The target was a Myb-like domain-containing protein from Phytophthora parasitica, possibly just one domain of it: MASPPSTRATRGRGRPRNQDVDAVAASWNDEDVRVLFELRYKTMATRFEGAKTSKQVNEAWSLVASQLCVNRVKVFTTTQCRAKMG

The starting binder was an antibody Fv: VH: QVQLQQSGPRLVRPSQTLSLTCAISGDSASITSSFWSWIRQSPSRGLEWLGRTNFYLQWVNDYAVSVKSRITVNPDTSRNQFTLQLNSVTPEDTALYYCARILKGPDILRVAFDYWGQGTLVTVSS VL: QSALTQPASVSGSPGQSITISCTGTSSDIGEYDFVSWYQQHPDKAPKVLLYEVSKRASGVSSRFSGSKSGNTASLTISGLQAEDQADYHCSSLTTDGHLVFGGGTKLTVL

Modelled complex:
């Protein structure tokens, strides 16, 4: 299941390899985690509450990832964002 | 059009705090709408990024490892400006200091310093 | 000592092309595509030329182009003109979300 490329943080071409995103681990600091939680549970809350399909859930996570990258000025993938919440 | 105007003392004694201000003006030049950095330039180290501040629900800062223990960047929304404080300075902190804006898109990460202040030469000397 | 390595100086004659290199580690420059280039004339602040490796900033001549291969980014200036004589700096976003610069390159137009 792939995030839409038009909103992904990797659009700036800081491309981790698709084959092994765990080998290119994200460098999370406390502020990155704080912003991730704010995006997931405040900024994008209604998108997750209104999501009725797996496609809508994936789109919501893609937006979380793209906004995290912009606001933290570093690259996080949708997979990395979901894993951090896990 | 964005303009960055710097101010602050140009001579600082060793062990004191270097303090500079960057005032932001121009069309659509709200401090909360962009990302802001301090950068310095010296003959021995060239250009050196020091840190940035940006607003996302609250102010968020990130600092270069080399100065992390001594630096604070403080935004002031009421005056539309941000400041640099660098504690415990030594002659190695003598440099030309710039404030700068980071170019960004609303939904797309971009990284470029598209507007720069005029520069402030700060000498750290006894 | 700068995180990114640039030649200290390069020179060229009017009308020629020159290339300035910028090399770092995979975490400093290789993994991301957020390289930018700045032109700095004496006693002036730097001015952005390129960002995201090869995208030109507004108003920048198409004589300026950029590329990256592995851990090395390059700025190419074609059709050199006297006003191109300046210092040139590369910058990159690191995988830690920090920014690093090269040591700068003085371009002399002969």
């Amino acid at each position: 299941m792939a995030s839409p490329p038009s909103t992904r943080a990797t659009r700036g071409r800081g491309r981790p390899r698709n084959q092994d995103v765990d080998a290119v681990a994200a460098s999370w600091n406390d502020e990155d985690v704080r912003v991730l939680f704010e995006l997931r549970y405040k900024t994008m809350a209604t998108r997750f509450e209104g999501a009725k399909t797996s496609k809508q859930v994936n789109e919501a996570w893609s937006l979380v990832a793209s906004q995290l990258c912009v606001n933290r000025v570093k690259v996080f993938t949708t997979t990395q964002c979901r894993a951090k919440m896990g | 059009q964005v303009q960055l105007q710097q101010s602050g003392p140009r001579l600082v004694r060793p062990s004191q705090t270097l303090s500079l201000t960057c005032a932001i003006s121009g069309d659509s030049a709200s401090i909360t709408s962009s990302f802001w950095s301090w950068i310095r330039q010296s003959p021995s180290r060239g250009l050196e990024w020091l840190g940035r501040t940006n607003f996302y629900l609250q102010w968020v800062n990130d600092y270069a490892v080399s100065v992390k223990s001594r630096i604070t960047v403080n935004p002031d929304t009421s005056r539309n400006q941000f400041t640099l404080q660098l504690n415990s300075v030594t002659p190695e902190d003598t440099a030309l200091y710039y404030c700068a804006r980071i170019l960004k898109g609303p939904d797309i990460l971009r990284v470029a310093f598209d507007y720069w202040g005029q520069g402030t030469l700060v000498t750290v000397s006894s | 000592q700068s995180a990114l390595t640039q030649p200290a100086s390069v020179s060229g004659s009017p009308g020629q092309s020159i290339t300035i290199s910028c090399t770092g580690t995979s975490s400093d420059i290789g993994e991301y595509d957020f390289v930018s280039w700045y032109q700095q004339h004496p006693d002036k602040a730097p001015k952005v030329l390129l960002y995201e490796v090869s995208k030109r900033a507004s108003g920048v001549s198409s004589r300026f182009s950029g590329s990256k291969s592995g851990n090395t980014a390059s700025l190419t200036i074609s059709g050199l003109q006297a006003e191109d004589q300046a210092d040139y700096h590369c910058s990159s976003l690191t995988t830690d979300g920090h920014l690093v610069f090269g040591g700068g390159t003085k371009l002399t137009v002969l």

The site comprised one target helix bearing E31, R34, V35, E38, L39 and T43, a helical stretch from S66 to R72, and neighbouring loops containing V24, S27 and V73 to V75. The heavy chain covered the helices, the light chain met the loops, and both touched target V73. Numbering runs sequentially along each chain, without an antibody scheme. All structures and binding effects here were computed, and none was measured. Each mutant was compared with its parent, the best design up to that point.

## Mutant 1: light-chain F34→T

Light-chain F34, in CDR-L1, only grazed target V75. Replacing it with threonine was predicted to be neutral, and the parent was kept. The mutant could not be placed reliably on the target, but the result suggested that this ring contributed little.

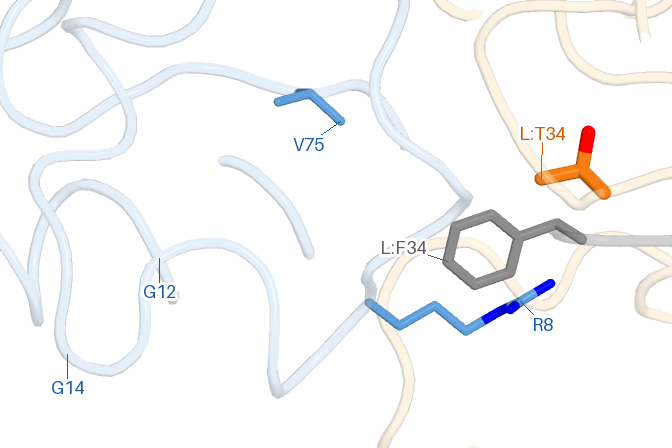
Light-chain F34→T, with the old side chain in gray, the new one in orange, and target R8, G12, G14 and V75 in blue. In every panel, a dashed line is a polar contact in that particular model; the text goes by what most predictions agree on, which may be fewer bonds.

## Mutant 2: heavy-chain N54→T

In CDR-H2, heavy-chain N54 hydrogen-bonded to the backbone of target N71. The prediction for threonine was neutral, so asparagine stayed. With no dependable model of the complex, it was unclear whether the bond had been replaced or was simply dispensable.

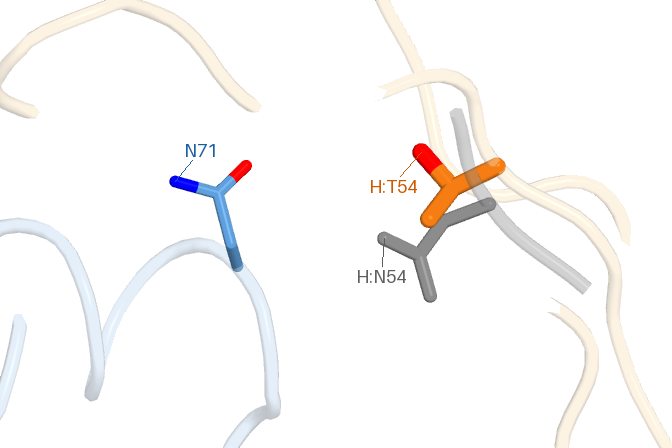
Heavy-chain N54→T beside target N71.

## Mutant 3: heavy-chain Q58→Y/L109→Y, light-chain Y32→T/D33→S

Heavy-chain Q58 lay against target R34, and heavy-chain L109, in CDR-H3, against target C69, V73 and K74. Light-chain Y32 contacted target V75 and hydrogen-bonded to its backbone, while light-chain D33 had no steady partner. Together the mutations were predicted to be deleterious and were dropped. The pose was uncertain, and no single mutation could be blamed.

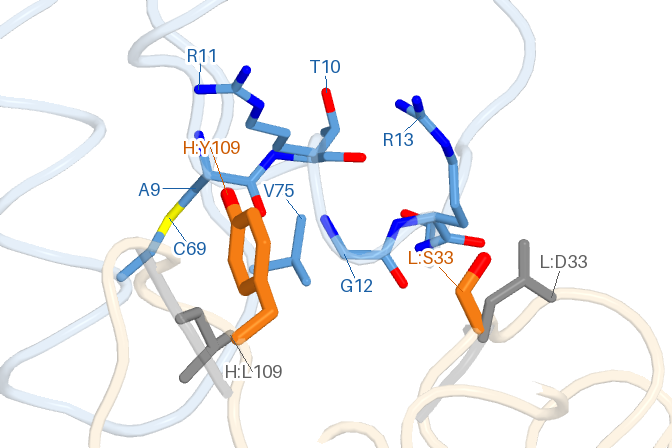
Heavy-chain L109→Y and light-chain D33→S laid onto the parent's pose, with target A9 to G14, C69 and V75.

## Mutant 4: light-chain Y32→M

Here light-chain Y32, which rested on target V75 and bonded to its backbone, was changed alone. Methionine was predicted to be deleterious, and tyrosine was retained. No trustworthy structure emerged, but a flexible chain may have been a poor substitute for a broad, rigid ring against this loop.

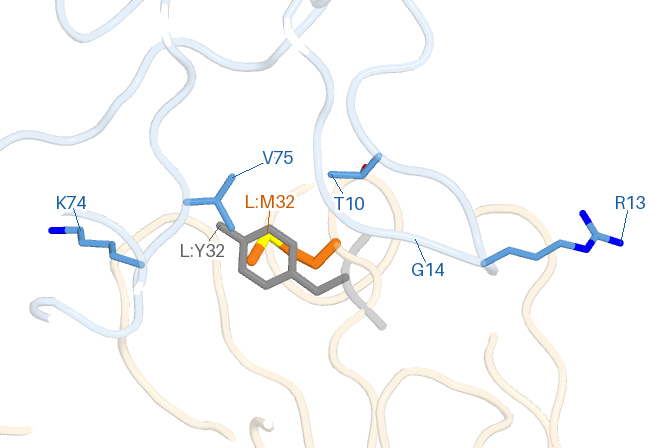
Light-chain Y32→M with target T10, R13, G14, K74 and V75.

## Mutant 5: light-chain L93→Q

Light-chain L93, in CDR-L3, sat against target V73. Glutamine had a deleterious predicted effect and was discarded. Its contacts could not be established. A plausible cost was putting an amide, which needs hydrogen-bond partners, beside a valine side chain that offers none.

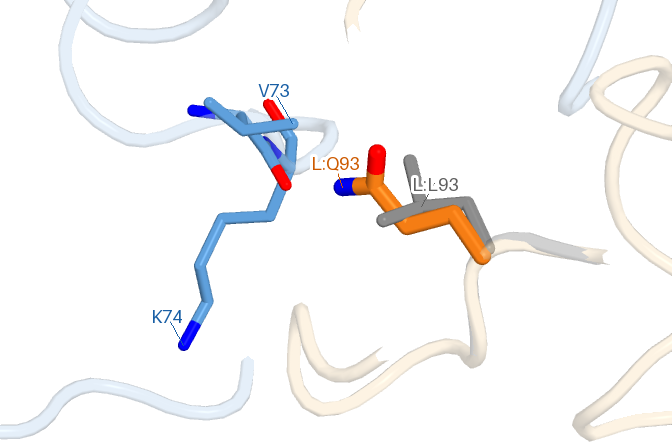
Light-chain L93→Q superimposed on the parent's pose, with target V73 and K74.

## Mutant 6: heavy-chain Y56→F

Heavy-chain Y56, in CDR-H2, nestled against target V35, L39 and N71 and hydrogen-bonded to target T43. Removing its hydroxyl was predicted to be beneficial, and this mutant became the parent. Phenylalanine kept the packing and gave up only the hydrogen bond. Perhaps that bond had not repaid the cost of stripping water from the hydroxyl.

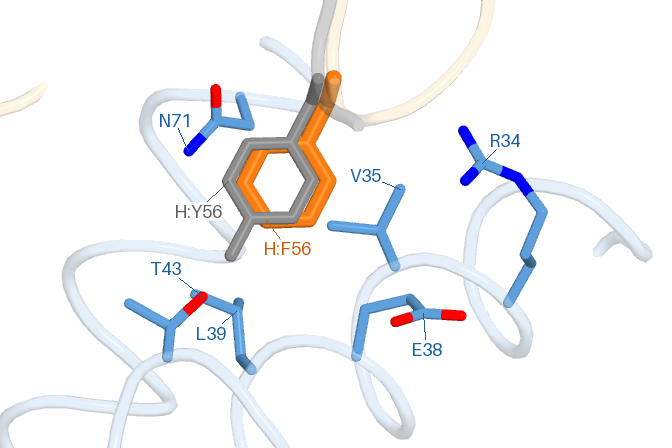
Heavy-chain Y56→F among target R34, V35, E38, L39, T43 and N71.

## Mutant 7: heavy-chain V60→Q/D107→G/I108→Y/L109→K

Heavy-chain V60, in CDR-H2, contacted target E31. In CDR-H3, D107 brushed target S66, Q67 and V70, I108 grazed target V70, and L109 lay on target C69 and V73. The set was predicted to be deleterious and was not kept. The complex was poorly defined. A charge near target V73 or a looser loop backbone could have contributed, but these effects were not separated.

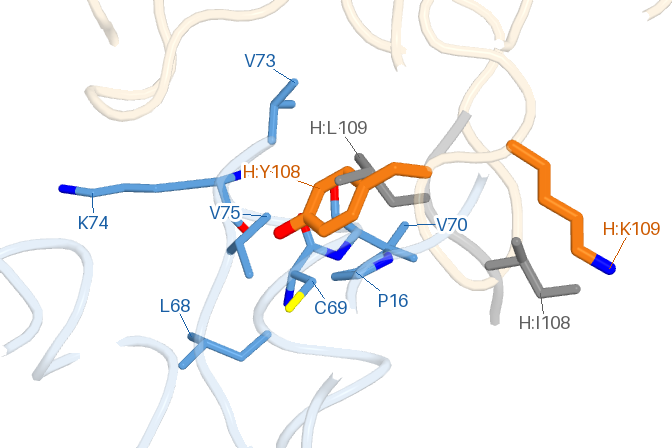
Heavy-chain I108→Y/L109→K laid onto the parent's pose, with target residues including C69, V70, V73 and K74.

## Mutant 8: heavy-chain F35→I/Q58→Y

Heavy-chain F35, in CDR-H1, covered target V70, N71 and V73, and heavy-chain Q58 leaned on target R34. The pair was predicted to be beneficial, and both were carried forward.

The pose shifted. Heavy-chain I35 only skimmed target V70 and V73, whereas Y58 spanned target R34 and E38. Heavy-chain K104 now met target V70 and hydrogen-bonded to target N71, although heavy-chain R52 came near the like charge of target R72. The smaller residue may have let the Fv settle differently while the new ring covered more helix, but neither was tested alone.

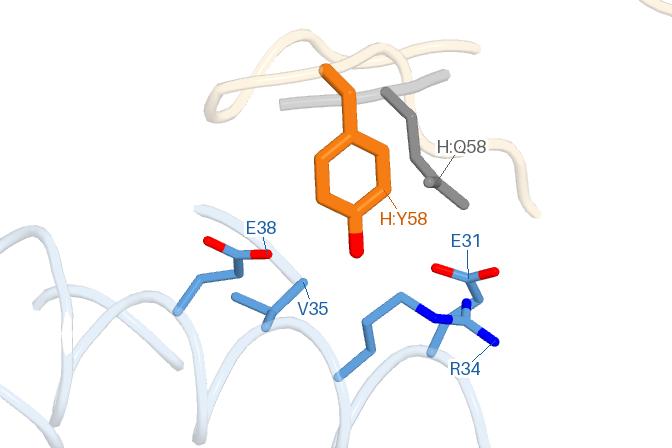
Heavy-chain Q58→Y with target E31, R34, V35 and E38.

## Mutant 9: heavy-chain I108→N

Heavy-chain I108 made only glancing contact with target V70. Asparagine was predicted to be deleterious, so the parent stood. The glancing contact persisted, but heavy-chain Y58 left target E38 and heavy-chain K104 lost its bond to target N71. Isoleucine may therefore have acted indirectly, by supporting the shape of CDR-H3.

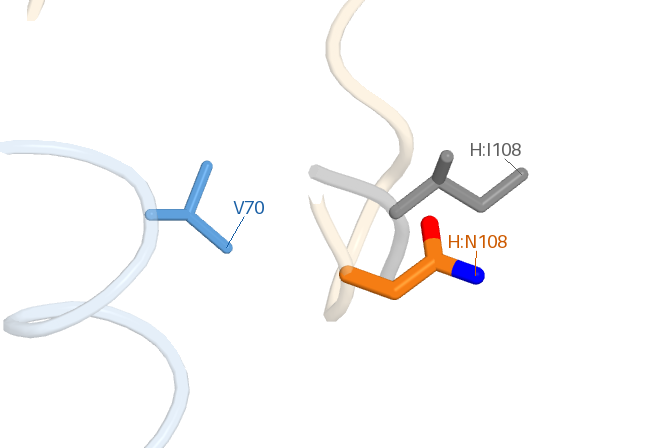
Heavy-chain I108→N beside target V70.

## Mutant 10: heavy-chain V60→L

Heavy-chain V60 rested on target E31. Lengthening it to leucine was predicted to be beneficial, giving a new parent. Leucine reached target V35 as well as E31, and heavy-chain Y58 traded its packing against target E38 for a hydrogen bond to target E31. The added reach probably buried more of the helix's nonpolar surface.

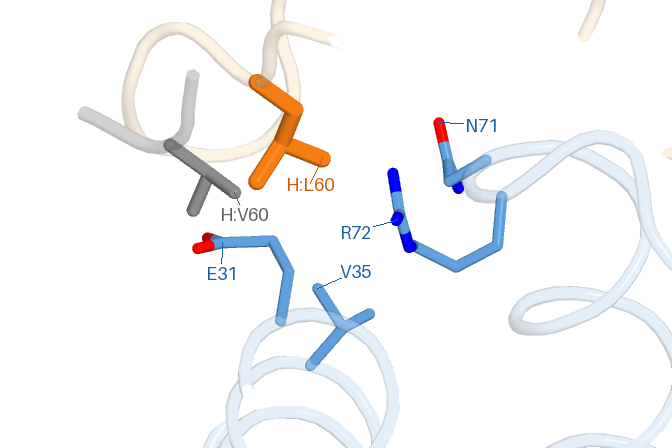
Heavy-chain V60→L with target E31, V35, N71 and R72.

## Mutant 11: heavy-chain N54→S, light-chain D33→T

Heavy-chain N54 bonded to the backbone of target N71, and light-chain D33 just reached target R13. The predicted effect was neutral, and neither mutation was adopted. Serine merely brushed target N71, and threonine had no steady partner. Light-chain Y32 also lost its backbone bond, but heavy-chain I35 settled on target V73 and heavy-chain R52 no longer crowded target R72. Gains and losses may have cancelled.

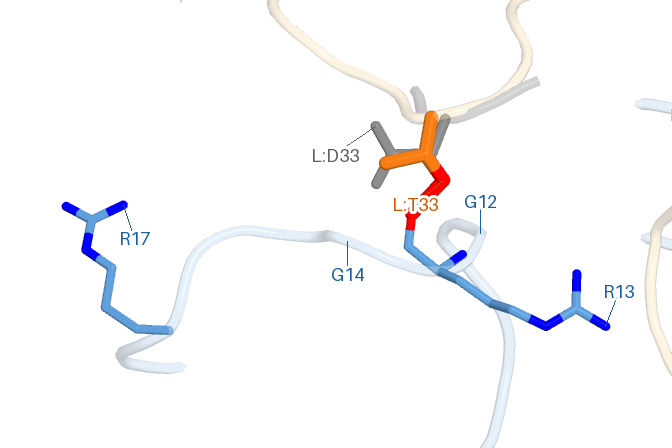
Light-chain D33→T with target G12, R13, G14 and R17.

## Mutant 12: light-chain E52→F

Light-chain E52, in CDR-L2, had no lasting contact with the target. Exchanging its charge for an aromatic ring was predicted to be neutral, leaving the parent unchanged. Phenylalanine found no partner either, consistent with a position outside the interface.

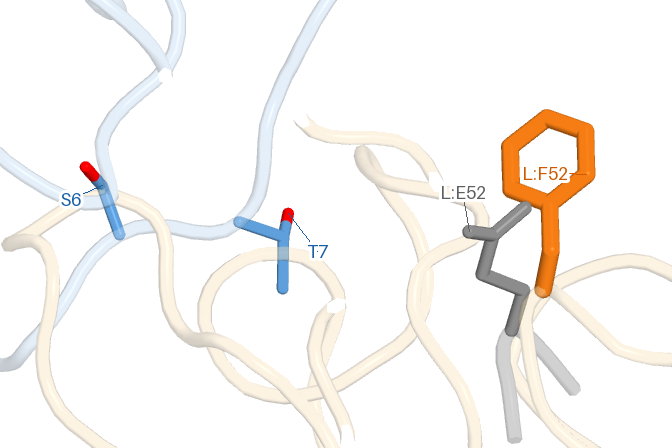
Light-chain E52→F with target S6 and T7.

## Mutant 13: heavy-chain N54→S/L109→M

In the parent, heavy-chain N54 bonded to the backbone of target N71, and heavy-chain L109 lay across target V70 and V73. This pair was predicted to be strongly deleterious and was rejected.

Serine again lost the bond, methionine still touched both valines, and heavy-chain Y58 lost its bond to target E31. These changes hardly explained so large a drop. Because S54 had been tolerated in mutant 11, suspicion fell on the flexible, unbranched methionine, though it was not tested alone.

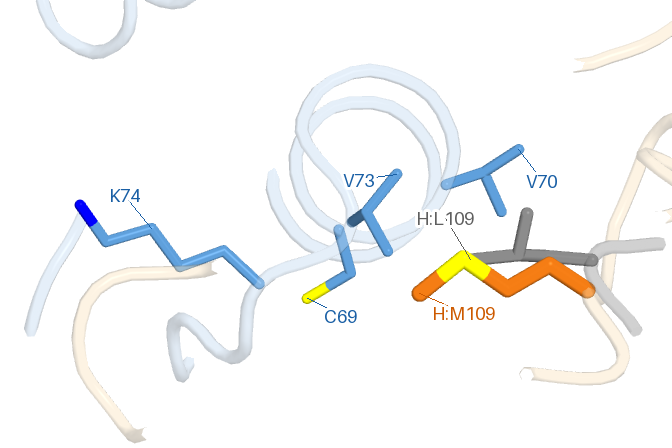
Heavy-chain L109→M with target C69, V70, V73 and K74.

## Mutant 14: light-chain Y32→W

Light-chain Y32 still lay on target V75 and bonded to its backbone. Tryptophan was neutral in the prediction and was not taken forward. It covered target K74 and V75 without the hydrogen bond. Set beside the methionine result, this suggested that an aromatic face mattered more than the bond.

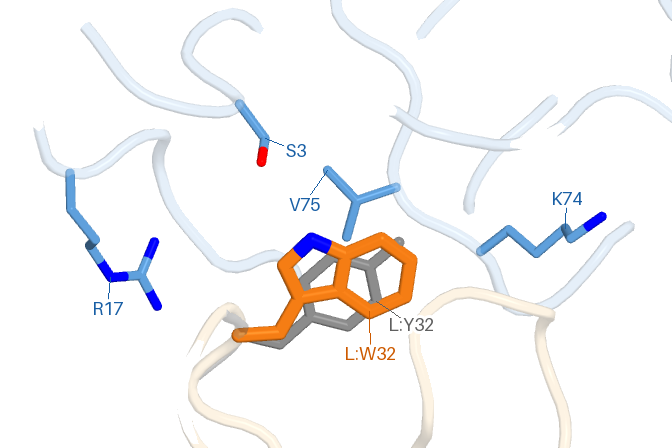
Light-chain Y32→W with target S3, R17, K74 and V75.

## Mutant 15: heavy-chain R52→Y

Heavy-chain R52, in CDR-H2, touched target V73 and hydrogen-bonded to the backbone of target R72, close to that residue's positive charge. Tyrosine was predicted to be strongly deleterious, and arginine stayed.

Tyrosine preserved both the bond and the packing. However, the salt bridge from heavy-chain framework D62 to target R72 disappeared, as did the bonds from heavy-chain Y58 to target E31 and light-chain Y32 to target V75. Arginine may have organized its surroundings in a way that outweighed any repulsion.

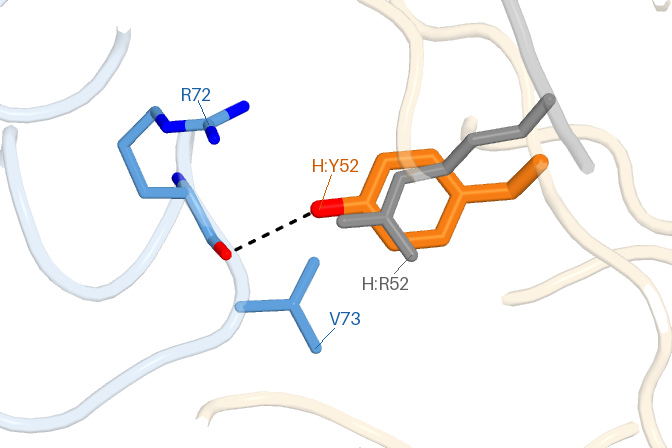
Heavy-chain R52→Y beside target R72 and V73.

## Mutant 16: heavy-chain Y58→H/R110→K, light-chain E31→A/T95→V

Heavy-chain Y58 bonded to target E31, while heavy-chain R110, in CDR-H3, had no steady contact. Light-chain E31, in CDR-L1, grazed target R13 and V24, and light-chain T95, in CDR-L3, grazed target S27 and K74. The combination was predicted to be beneficial and became the parent.

Light-chain A31, Y32 and V95 now gathered around target V24. Heavy-chain H58 only skimmed target E31, R34 and E38, and heavy-chain K110 remained unengaged. Heavy-chain I35 gained contact with target V73, heavy-chain D107 bonded to target Q67, and heavy-chain R52 no longer sat near the charge of target R72. Heavy-chain K104 and light-chain Y32 lost their hydrogen bonds. The new nonpolar cluster was a likely contributor, but no individual mutation could be credited.

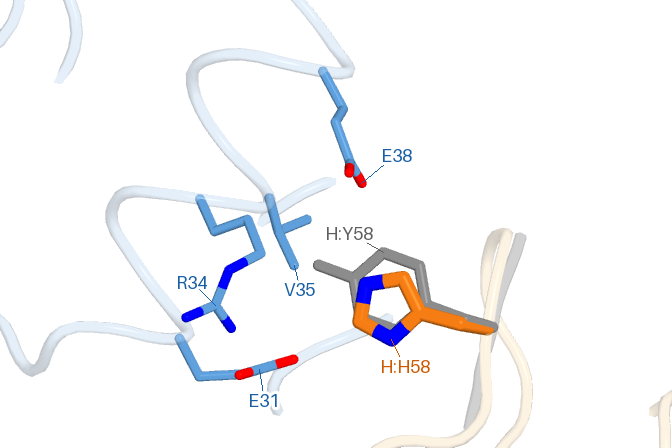
Heavy-chain Y58→H with target E31, R34, V35 and E38.

## Mutant 17: heavy-chain R52→G

Heavy-chain R52 still bonded to the backbone of target R72 and lay against target V73. Removing its side chain had a strongly deleterious predicted effect, so the parent was retained. Glycine made no stable contact, and light-chain Y32 came off target V24. Heavy-chain V111 picked up target V73, apparently too little to replace the arginine's bond and bulk.

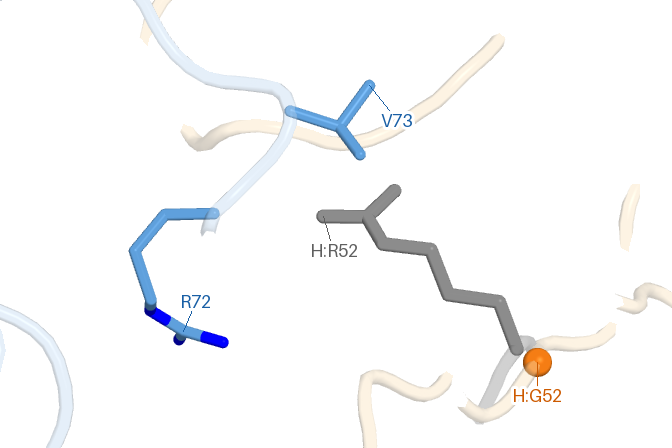
Heavy-chain R52→G beside target R72 and V73.

## Mutant 18: heavy-chain F56→Q/G105→L

Heavy-chain F56 contacted target V35, L39 and N71, and heavy-chain G105, in CDR-H3, just reached target V70. Together the mutations were predicted to be neutral and were not adopted.

Glutamine gave up target V35 and L39 but both touched and hydrogen-bonded to N71, while the new leucine only brushed target V70. Heavy-chain L109 gained contact with that valine, and heavy-chain P106 lost its backbone bond to target Q67. The new interactions may have offset the missing ring.

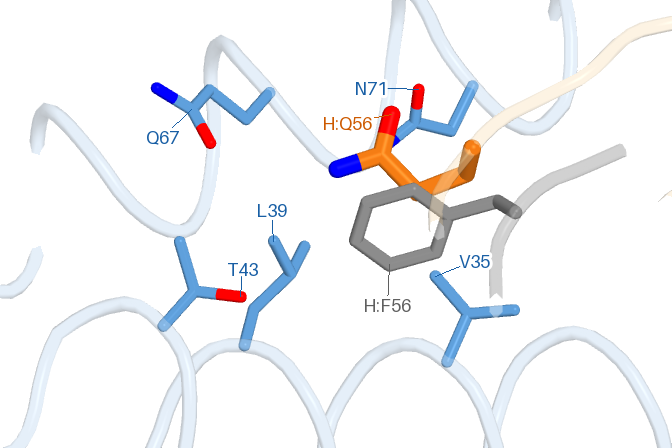
Heavy-chain F56→Q with target V35, L39, T43, Q67 and N71.

## The best design and the target's preferences

Mutant 16 ranked highest overall: VH: QVQLQQSGPRLVRPSQTLSLTCAISGDSASITSSIWSWIRQSPSRGLEWLGRTNFFLHWLNDYAVSVKSRITVNPDTSRNQFTLQLNSVTPEDTALYYCARILKGPDILKVAFDYWGQGTLVTVSS VL: QSALTQPASVSGSPGQSITISCTGTSSDIGAYDFVSWYQQHPDKAPKVLLYEVSKRASGVSSRFSGSKSGNTASLTISGLQAEDQADYHCSSLTVDGHLVFGGGTKLTVL

It carried heavy-chain F35→I/Y56→F/Q58→H/V60→L/R110→K and light-chain E31→A/T95→V. Relative to the start, these were together predicted to be strongly beneficial, and the interface was modelled with confidence.

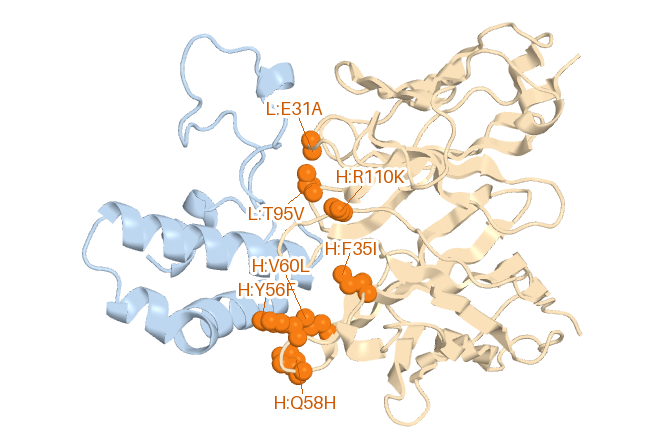
The whole final complex, with the target in pale blue, the binder in pale orange and side chains that differ from the start as orange spheres.

The predictions favored nonpolar cover around target V73, supplied by heavy-chain I35 and L109 and light-chain L93. Beside it they strongly preferred arginine at heavy-chain 52, bonded to the backbone of target R72, while heavy-chain D62 paired with the R72 side chain. Along the helix bearing target V35, they favored leucine over valine at heavy-chain 60 and phenylalanine over tyrosine at heavy-chain 56, although glutamine was tolerated there in one combination.

On the loops, they favored an aromatic residue at light-chain 32 against target V75 and, less certainly, small nonpolar residues at light-chain 31 and 95 around target V24. Heavy-chain 54 and light-chain 34 and 52 each tolerated a single substitution. The predictions argued against replacing heavy-chain R52, removing the ring at light-chain 32, or putting a polar amide at light-chain 93 or heavy-chain 108. They also favored keeping heavy-chain L109, since every combination that altered it fared worse.